# An antibody Fv against ribosomal protein bL21

The binder covers a patch of strands and loops on large ribosomal subunit protein bL21 from Wolbachia pipientis subsp. Culex pipiens. Every structure and binding outcome here is a computer prediction, not a measurement.

Target sequence: MFAVIETGGKQYLVKKGSIIKVERLQAEEKEEVEINKVICVSNNGLSCSSNAVVKAEVLEQCRDKKIIIFKKKRRKNYRRKNGHRQYITVLRINEISLQK

Starting Fv: VH: QVQLVQSGAEVKKPGASVKVSCKAFGYNLAYSSVHWVRQAPGQGLEWVGWIRSRYGTTNYAQKFQGRVTMTRDTSISTAYMELSRLRSDDTAVYYCARELPGAYYFDIWGQGTMVTVSS VL: DIQMTQSPSSVSASVGDRVTIACRASESIYNLLNWYQQRPGKAPQLLIYAASFLQSGVPSRFSGSGSGTDFTLTINSLQPEDFATYYCQQMDKYPPTFGGGTKLEIK

A model of the two together, with the target as the first chain:
Amino acid sequence: MFAVIETGGKQYLVKKGSIIKVERLQAEEKEEVEINKVICVSNNGLSCSSNAVVKAEVLEQCRDKKIIIFKKKRRKNYRRKNGHRQYITVLRINEISLQK
Amino acid sequence: QVQLVQSGAEVKKPGASVKVSCKAFGYNLAYSSVHWVRQAPGQGLEWVGWIRSRYGTTNYAQKFQGRVTMTRDTSISTAYMELSRLRSDDTAVYYCARELPGAYYFDIWGQGTMVTVSS
Amino acid sequence: DIQMTQSPSSVSASVGDRVTIACRASESIYNLLNWYQQRPGKAPQLLIYAASFLQSGVPSRFSGSGSGTDFTLTINSLQPEDFATYYCQQMDKYPPTFGGGTKLEIK
Repeated sequence: MFAVIETGGKQYLVKKGSIIKVERLQAEEKEEVEINKVICVSNNGLSCSSNAVVKAEVLEQCRDKKIIIFKKKRRKNYRRKNGHRQYITVLRINEISLQK
Repeated sequence: QVQLVQSGAEVKKPGASVKVSCKAFGYNLAYSSVHWVRQAPGQGLEWVGWIRSRYGTTNYAQKFQGRVTMTRDTSISTAYMELSRLRSDDTAVYYCARELPGAYYFDIWGQGTMVTVSS
Repeated sequence: DIQMTQSPSSVSASVGDRVTIACRASESIYNLLNWYQQRPGKAPQLLIYAASFLQSGVPSRFSGSGSGTDFTLTINSLQPEDFATYYCQQMDKYPPTFGGGTKLEIK
């Protein structure tokens, strides 16, 4: 069984046991949290009308390291992105619960 | 065991400010958002705004923008809502309510604080 | 802002009756619809979250259904303690918004 969940404005395809990195949540490590915005569920077929909730465990609260790629050629062909460390929460999906 | 306890009722004159406190017991305030919801006498529920307790980031309903300030002090497990330039239509019960990460509901509510604005 | 239209605004029913309360969102809110009970003089209390999941400690005579824009709260076999006002609330988009409430009076 898979679900598409949304948190921090991003969507994730998950199943029981999935490990995902999401925008930071205000939770302690080892706590269980809910992720209740569920877009779709796939259980013997895709259903975006099925109601579900997702429970996950916080594995880690950390700052993600962005890779800064610096290429100096011509000004017009030059693309760079300023380094930005994002606070992330690492979650393990423990349960996807369906409701009629 | 887990609860939110609010400061007592207040009577204010128009133009004054009020600061309502909301103290968390039985859990760590830093790991939640605190929402503020008001209810005028005989009326429904109206969302005022929220604060992410750990980071102090806030979001206010448009009608309160510029008049409301939400803060917290995580060292004493307390969130605050301050409303300025009070007018008679700000008379209401003000509730604080907890949202845990990812929950999308308010699972614990404070008992409410009556704020009366009268001449 | 997402407008929440709740109906009826009040209902009078007898103990043992089945009551259904409707809530409609002005746009899709997925399953992010909650129901709260407010007894006279008390703070609201969560009954149902994510459209249909019962909060811990809520009696099984309460149920919720719906998704998208149309939602219902059903109370089977009304009890005297169910006298209260009921509010739906969407949490999909800021600002969170509430329905106008349904006052349930028990004869």

Binder residues carry H: (heavy chain) or L: (light chain), and target residues have no prefix. Numbering is sequential along each chain, not by an antibody scheme. Each design is made from, and compared with, the best so far: the incumbent.

## CDR-L2 and the adjoining framework

Problem: L:F53 in CDR-L2 rests against N51, A52, V53, S97 and Q99. Does F to N at position L:53 improve the modelled fit?

Solution: No, predicted binding worsens greatly, and no reliable complex emerges. Small, polar asparagine probably cannot replace the ring's broad packing.

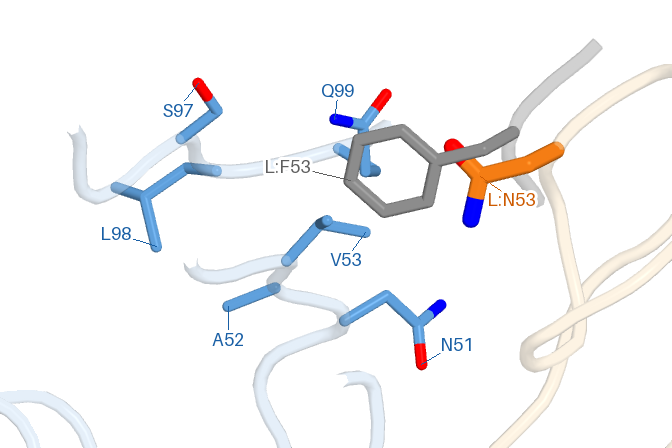
F to N at position L:53 near N51, V53 and Q99, with the old side chain gray, the new orange and target residues blue. Here and below, any dashes link polar atoms that lie close in one sampled model; the text follows the consensus of the predictions, so the two can differ.

Problem: Is a design replacing the same ring, F to R at position L:53, predicted to bind more strongly?

Solution: No, it is predicted to bind far more weakly, and its placement is uncertain. Arginine has bulk, but its flexible, charged chain may suit V53 poorly.

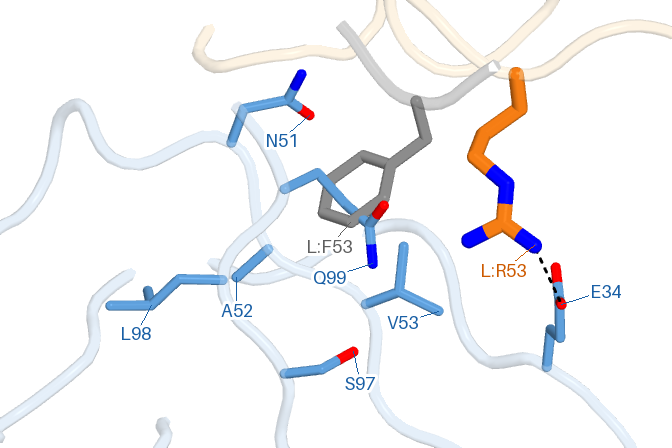
F to R at position L:53, near E34, V53 and Q99.

Problem: Framework residue L:Y49 grazes E34, N36 and V53. Does Y to M at position L:49 give the target a stronger predicted partner?

Solution: No, a much weaker one is expected, with no dependable binding geometry. Such faint contacts do not explain the loss.

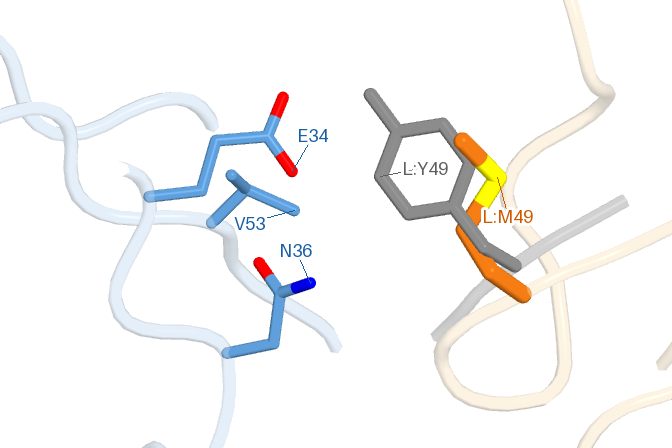
Y to M at position L:49, beside E34, N36 and V53.

Problem: With F to P at position L:53, replacing the ring over N51 and V53, is the binder modelled as less sticky?

Solution: Yes, far less sticky in the model, with no settled placement. Proline restricts the backbone, but the likelier cause, shared with asparagine and arginine, is lost aromatic packing.

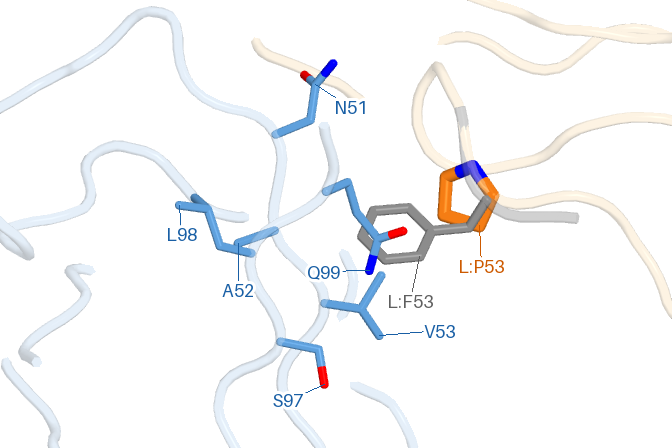
F to P at position L:53, near N51, V53 and Q99.

## CDR-L1 and CDR-H1

Problem: L:L32 in CDR-L1 lies against K37. Does L to E at position L:32 improve computed complementarity?

Solution: No, predicted binding worsens sharply, and the complex becomes uncertain. Although glutamate can attract lysine, this position may need to cover the lysine's hydrocarbon stem instead.

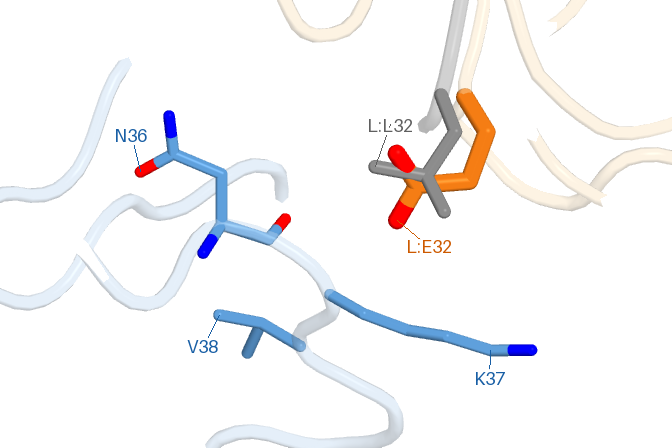
L to E at position L:32, overlaid on the incumbent's pose near N36, K37 and V38.

Problem: H:Y31 contacts Q26, A27 and E28, while L:N31 hydrogen-bonds to N51 and the backbone of N36 and A52. Are Y to W at position H:31 and N to L at position L:31 together predicted to strengthen binding?

Solution: No, predicted binding is far weaker, without a trustworthy pose. Leucine cannot make asparagine's side-chain hydrogen bonds, though the larger tryptophan could also be responsible.

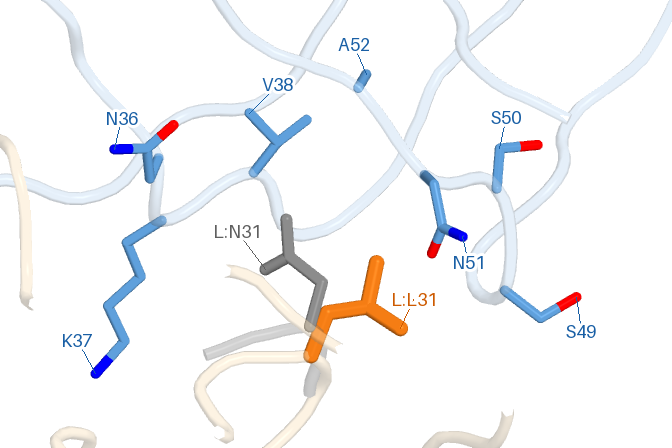
N to L at position L:31, near N36, N51 and A52.

## CDR-H2 and CDR-H3

Problem: H:R52 touches Q26 and sits near the likewise positive R24, while H:G102 shares a backbone hydrogen bond with N36. Do R to N at position H:52 and G to L at position H:102 make a stronger predicted partner?

Solution: Yes, a stronger one is expected, and it becomes the incumbent. H:N52 touches and hydrogen-bonds to Q26. H:L102 keeps the N36 bond and nestles against T7, L25 and I35, although H:S53 and H:R54 lose backbone bonds to Q26. Reduced repulsion and added hydrophobic packing could both help.

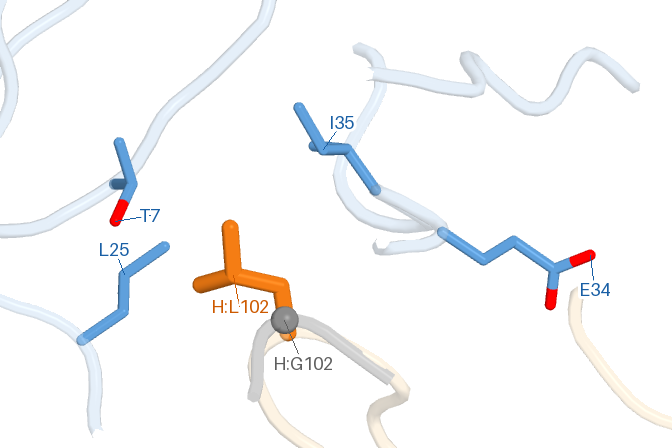
G to L at position H:102, near T7, L25 and I35.

Problem: H:R54 in CDR-H2 leans on Q26. With R to N at position H:54, is the binder expected to be less sticky?

Solution: Yes, it is modelled as less sticky. Asparagine still meets Q26, but H:P101 loses contact with A27. Arginine's reach or charge may matter beside this acidic loop.

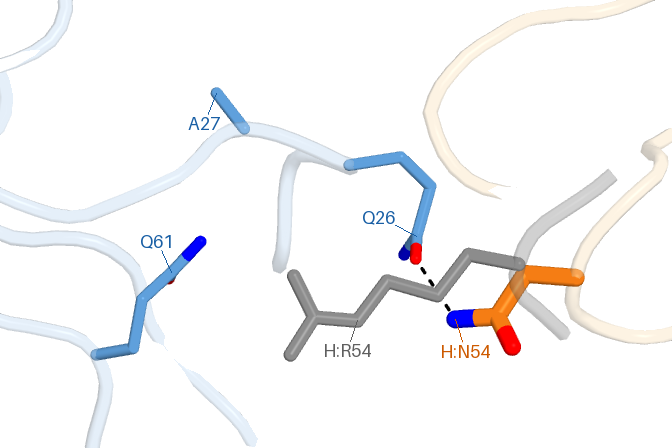
R to N at position H:54, near Q26, A27 and Q61.

Problem: H:T57 in CDR-H2 makes no consistent target contact. Does T to D at position H:57 improve modelled complementarity?

Solution: Yes, predicted binding improves, and the substitution is carried forward. Aspartate only brushes R24, so longer-range charge attraction is a plausible reason. H:R54 gains a hydrogen bond to the Q26 backbone, while H:N52 loses its bond to Q26.

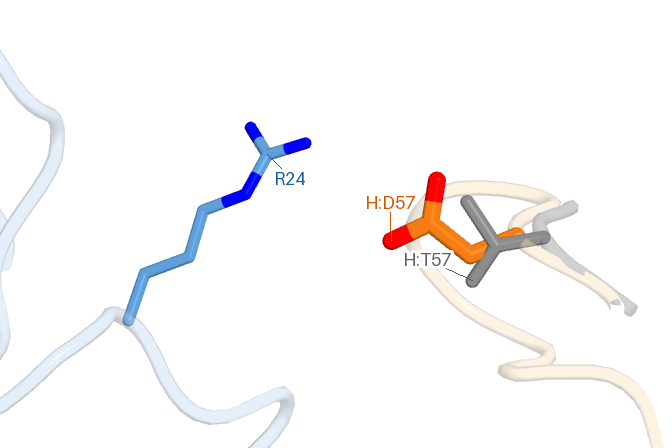
T to D at position H:57, beside R24.

## Around Q26, N36 and K37

Problem: The backbone of H:S32 in CDR-H1 hydrogen-bonds to Q26, and L:D92 in CDR-L3 forms a salt bridge with K37. Are S to Y at position H:32 and D to N at position L:92 predicted to tighten binding?

Solution: No, computed binding is much weaker, with no convincing arrangement of the partners. Neutral asparagine cannot form the salt bridge, and tyrosine may crowd its loop. Either could account for the loss.

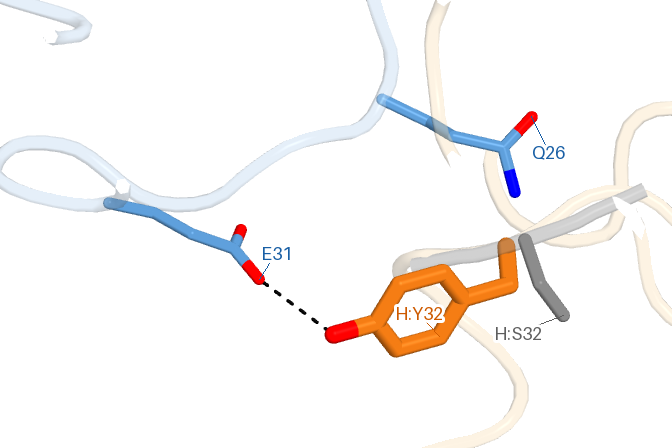
S to Y at position H:32, near Q26 and E31.

Problem: H:R54 now touches Q26 and hydrogen-bonds to the backbone of Q26 and A27. Does R to F at position H:54 give a stronger modelled partner?

Solution: No, a weaker one is predicted. Phenylalanine still contacts Q26, but both bonds disappear, as do the Q26 contacts of H:S32 and H:Y55. Packing alone seems insufficient here.

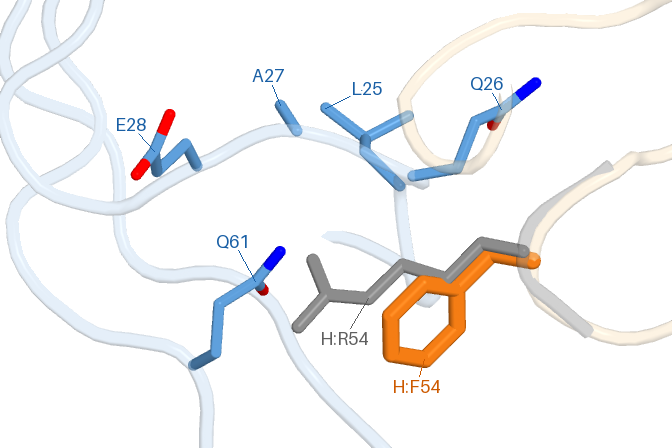
R to F at position H:54, near Q26, A27 and E28.

Problem: H:L102 in CDR-H3 sits against T7, L25 and I35 and bonds to N36, backbone to backbone. Does L to T at position H:102 reduce predicted stickiness?

Solution: No, it is modelled as about equally sticky, and the incumbent stays. Threonine loses T7, keeps the other contacts and adds a hydrogen bond to the E34 backbone, which may offset the reduced packing.

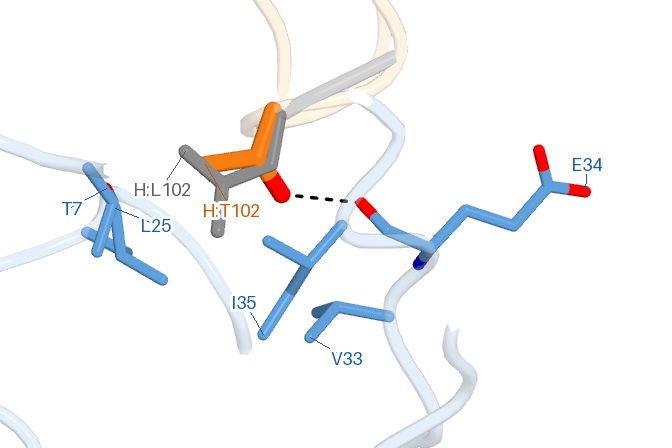
L to T at position H:102, near T7, L25, E34 and I35.

Problem: H:A103 in CDR-H3 hydrogen-bonds to N36 through its backbone. Does A to L at position H:103 improve the computed fit?

Solution: No, predicted binding worsens greatly. Leucine keeps that bond and presses against E34, but the hydrogen bonds from H:Y105 to E34 and from H:R54 to Q26 vanish. Nonpolar bulk may deprive the glutamate of polar partners.

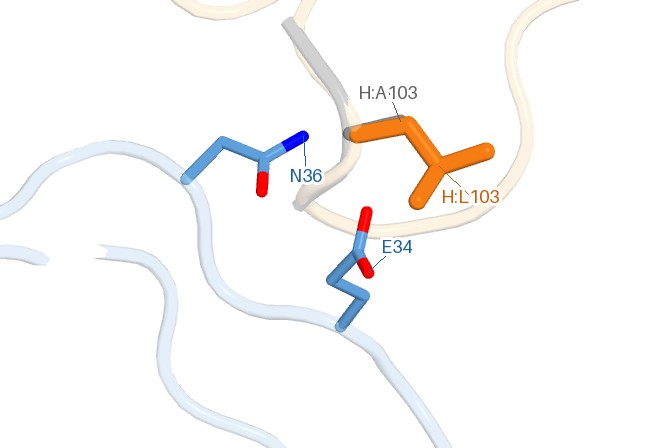
A to L at position H:103, beside E34 and N36.

Problem: Is R to Y at position H:54, replacing the arginine bonded to the Q26 and A27 backbone, predicted to strengthen binding?

Solution: No, predicted binding is weaker. Tyrosine lies on Q26 but makes neither bond. Its hydroxyl apparently cannot stand in for arginine's flexible, charged tip.

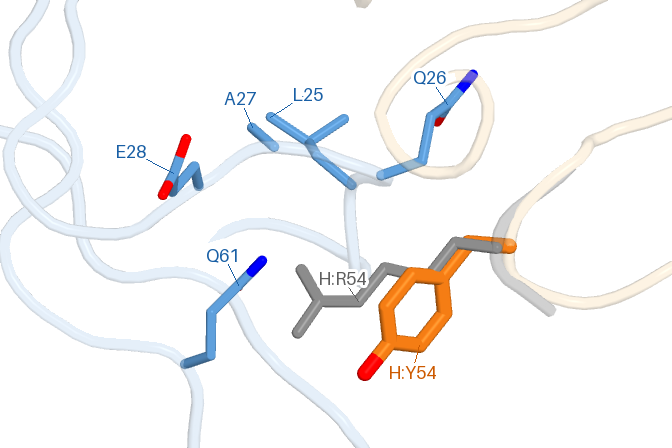
R to Y at position H:54, near Q26, A27 and E28.

Problem: H:R54 bonds to Q26 and A27, and H:A103 to N36. Do R to F at position H:54 and A to S at position H:103 yield a stronger computed partner?

Solution: No, a weaker one is expected. Serine preserves the N36 bond, while phenylalanine merely rests on Q26. Phenylalanine alone also lowers predicted binding, so losing arginine is the likely cause.

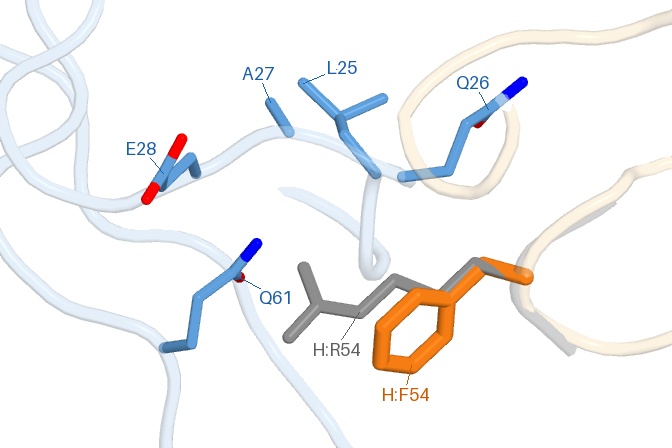
R to F at position H:54, with L25, Q26 and A27.

Problem: H:S32 bonds to Q26 through its backbone, and L:Y49 now lies against N36. With S to N at position H:32 and Y to L at position L:49, does predicted stickiness fall?

Solution: Yes, it falls steeply in the model. H:N32 only skims Q26, and L:L49 scarcely reaches E34 and N36. Both sites seem to loosen, and their effects cannot be separated.

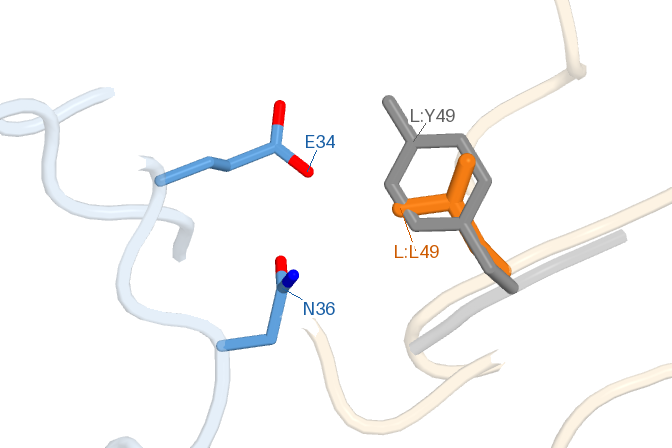
Y to L at position L:49, beside E34 and N36.

Problem: L:A50 in CDR-L2 touches N36. Does A to V at position L:50 improve modelled complementarity?

Solution: Yes, predicted binding improves, making this the incumbent. Valine keeps the N36 contact, and its backbone hydrogen-bonds to N51. L:N31 trades its N36 bond for one to N51, H:R54 trades its Q26 bond for a salt bridge with E29, and H:Y105 loses its E34 bond. The slightly larger side chain may seat the binder more favorably.

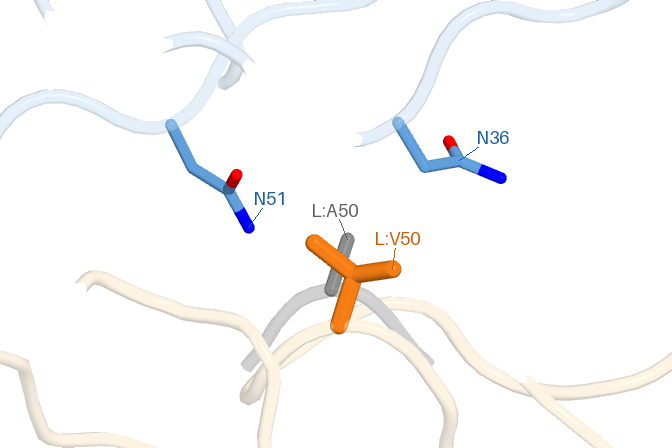
A to V at position L:50, beside N36 and N51.

## The whole interface

The best design carries R to N at position H:52, T to D at position H:57, G to L at position H:102 and A to V at position L:50. Its predicted binding is far better than the starting design's, and its interface is modelled with confidence.

Final Fv: VH: QVQLVQSGAEVKKPGASVKVSCKAFGYNLAYSSVHWVRQAPGQGLEWVGWINSRYGDTNYAQKFQGRVTMTRDTSISTAYMELSRLRSDDTAVYYCARELPLAYYFDIWGQGTMVTVSS VL: DIQMTQSPSSVSASVGDRVTIACRASESIYNLLNWYQQRPGKAPQLLIYVASFLQSGVPSRFSGSGSGTDFTLTINSLQPEDFATYYCQQMDKYPPTFGGGTKLEIK

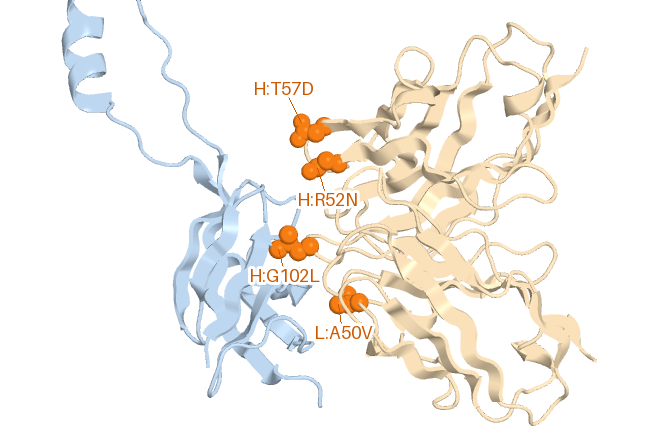
The final complex, with the target pale blue, the binder pale orange and side chains that differ from the start as orange spheres.

Along the target loop from R24 to E29, the predictions favor matched charges: aspartate at H:57 near R24, and arginine at H:54 reaching A27 and E29. They also favor neutral asparagine at H:52 together with leucine at H:102, which covers L25 and I35. Threonine serves about as well at H:102.

On the light chain, they favor aromatic L:F53 over N51, V53 and Q99, tyrosine at L:49, valine at L:50 against N36, and nonpolar L:L32 against K37. Small H:S32, hydrogen-bonding L:N31 and acidic L:D92 look worth keeping, though that evidence comes only from paired substitutions.

The predictions argue against removing the rings at L:49 or L:53, putting glutamate at L:32, enlarging H:103 to leucine, or exchanging H:R54 for asparagine, phenylalanine or tyrosine.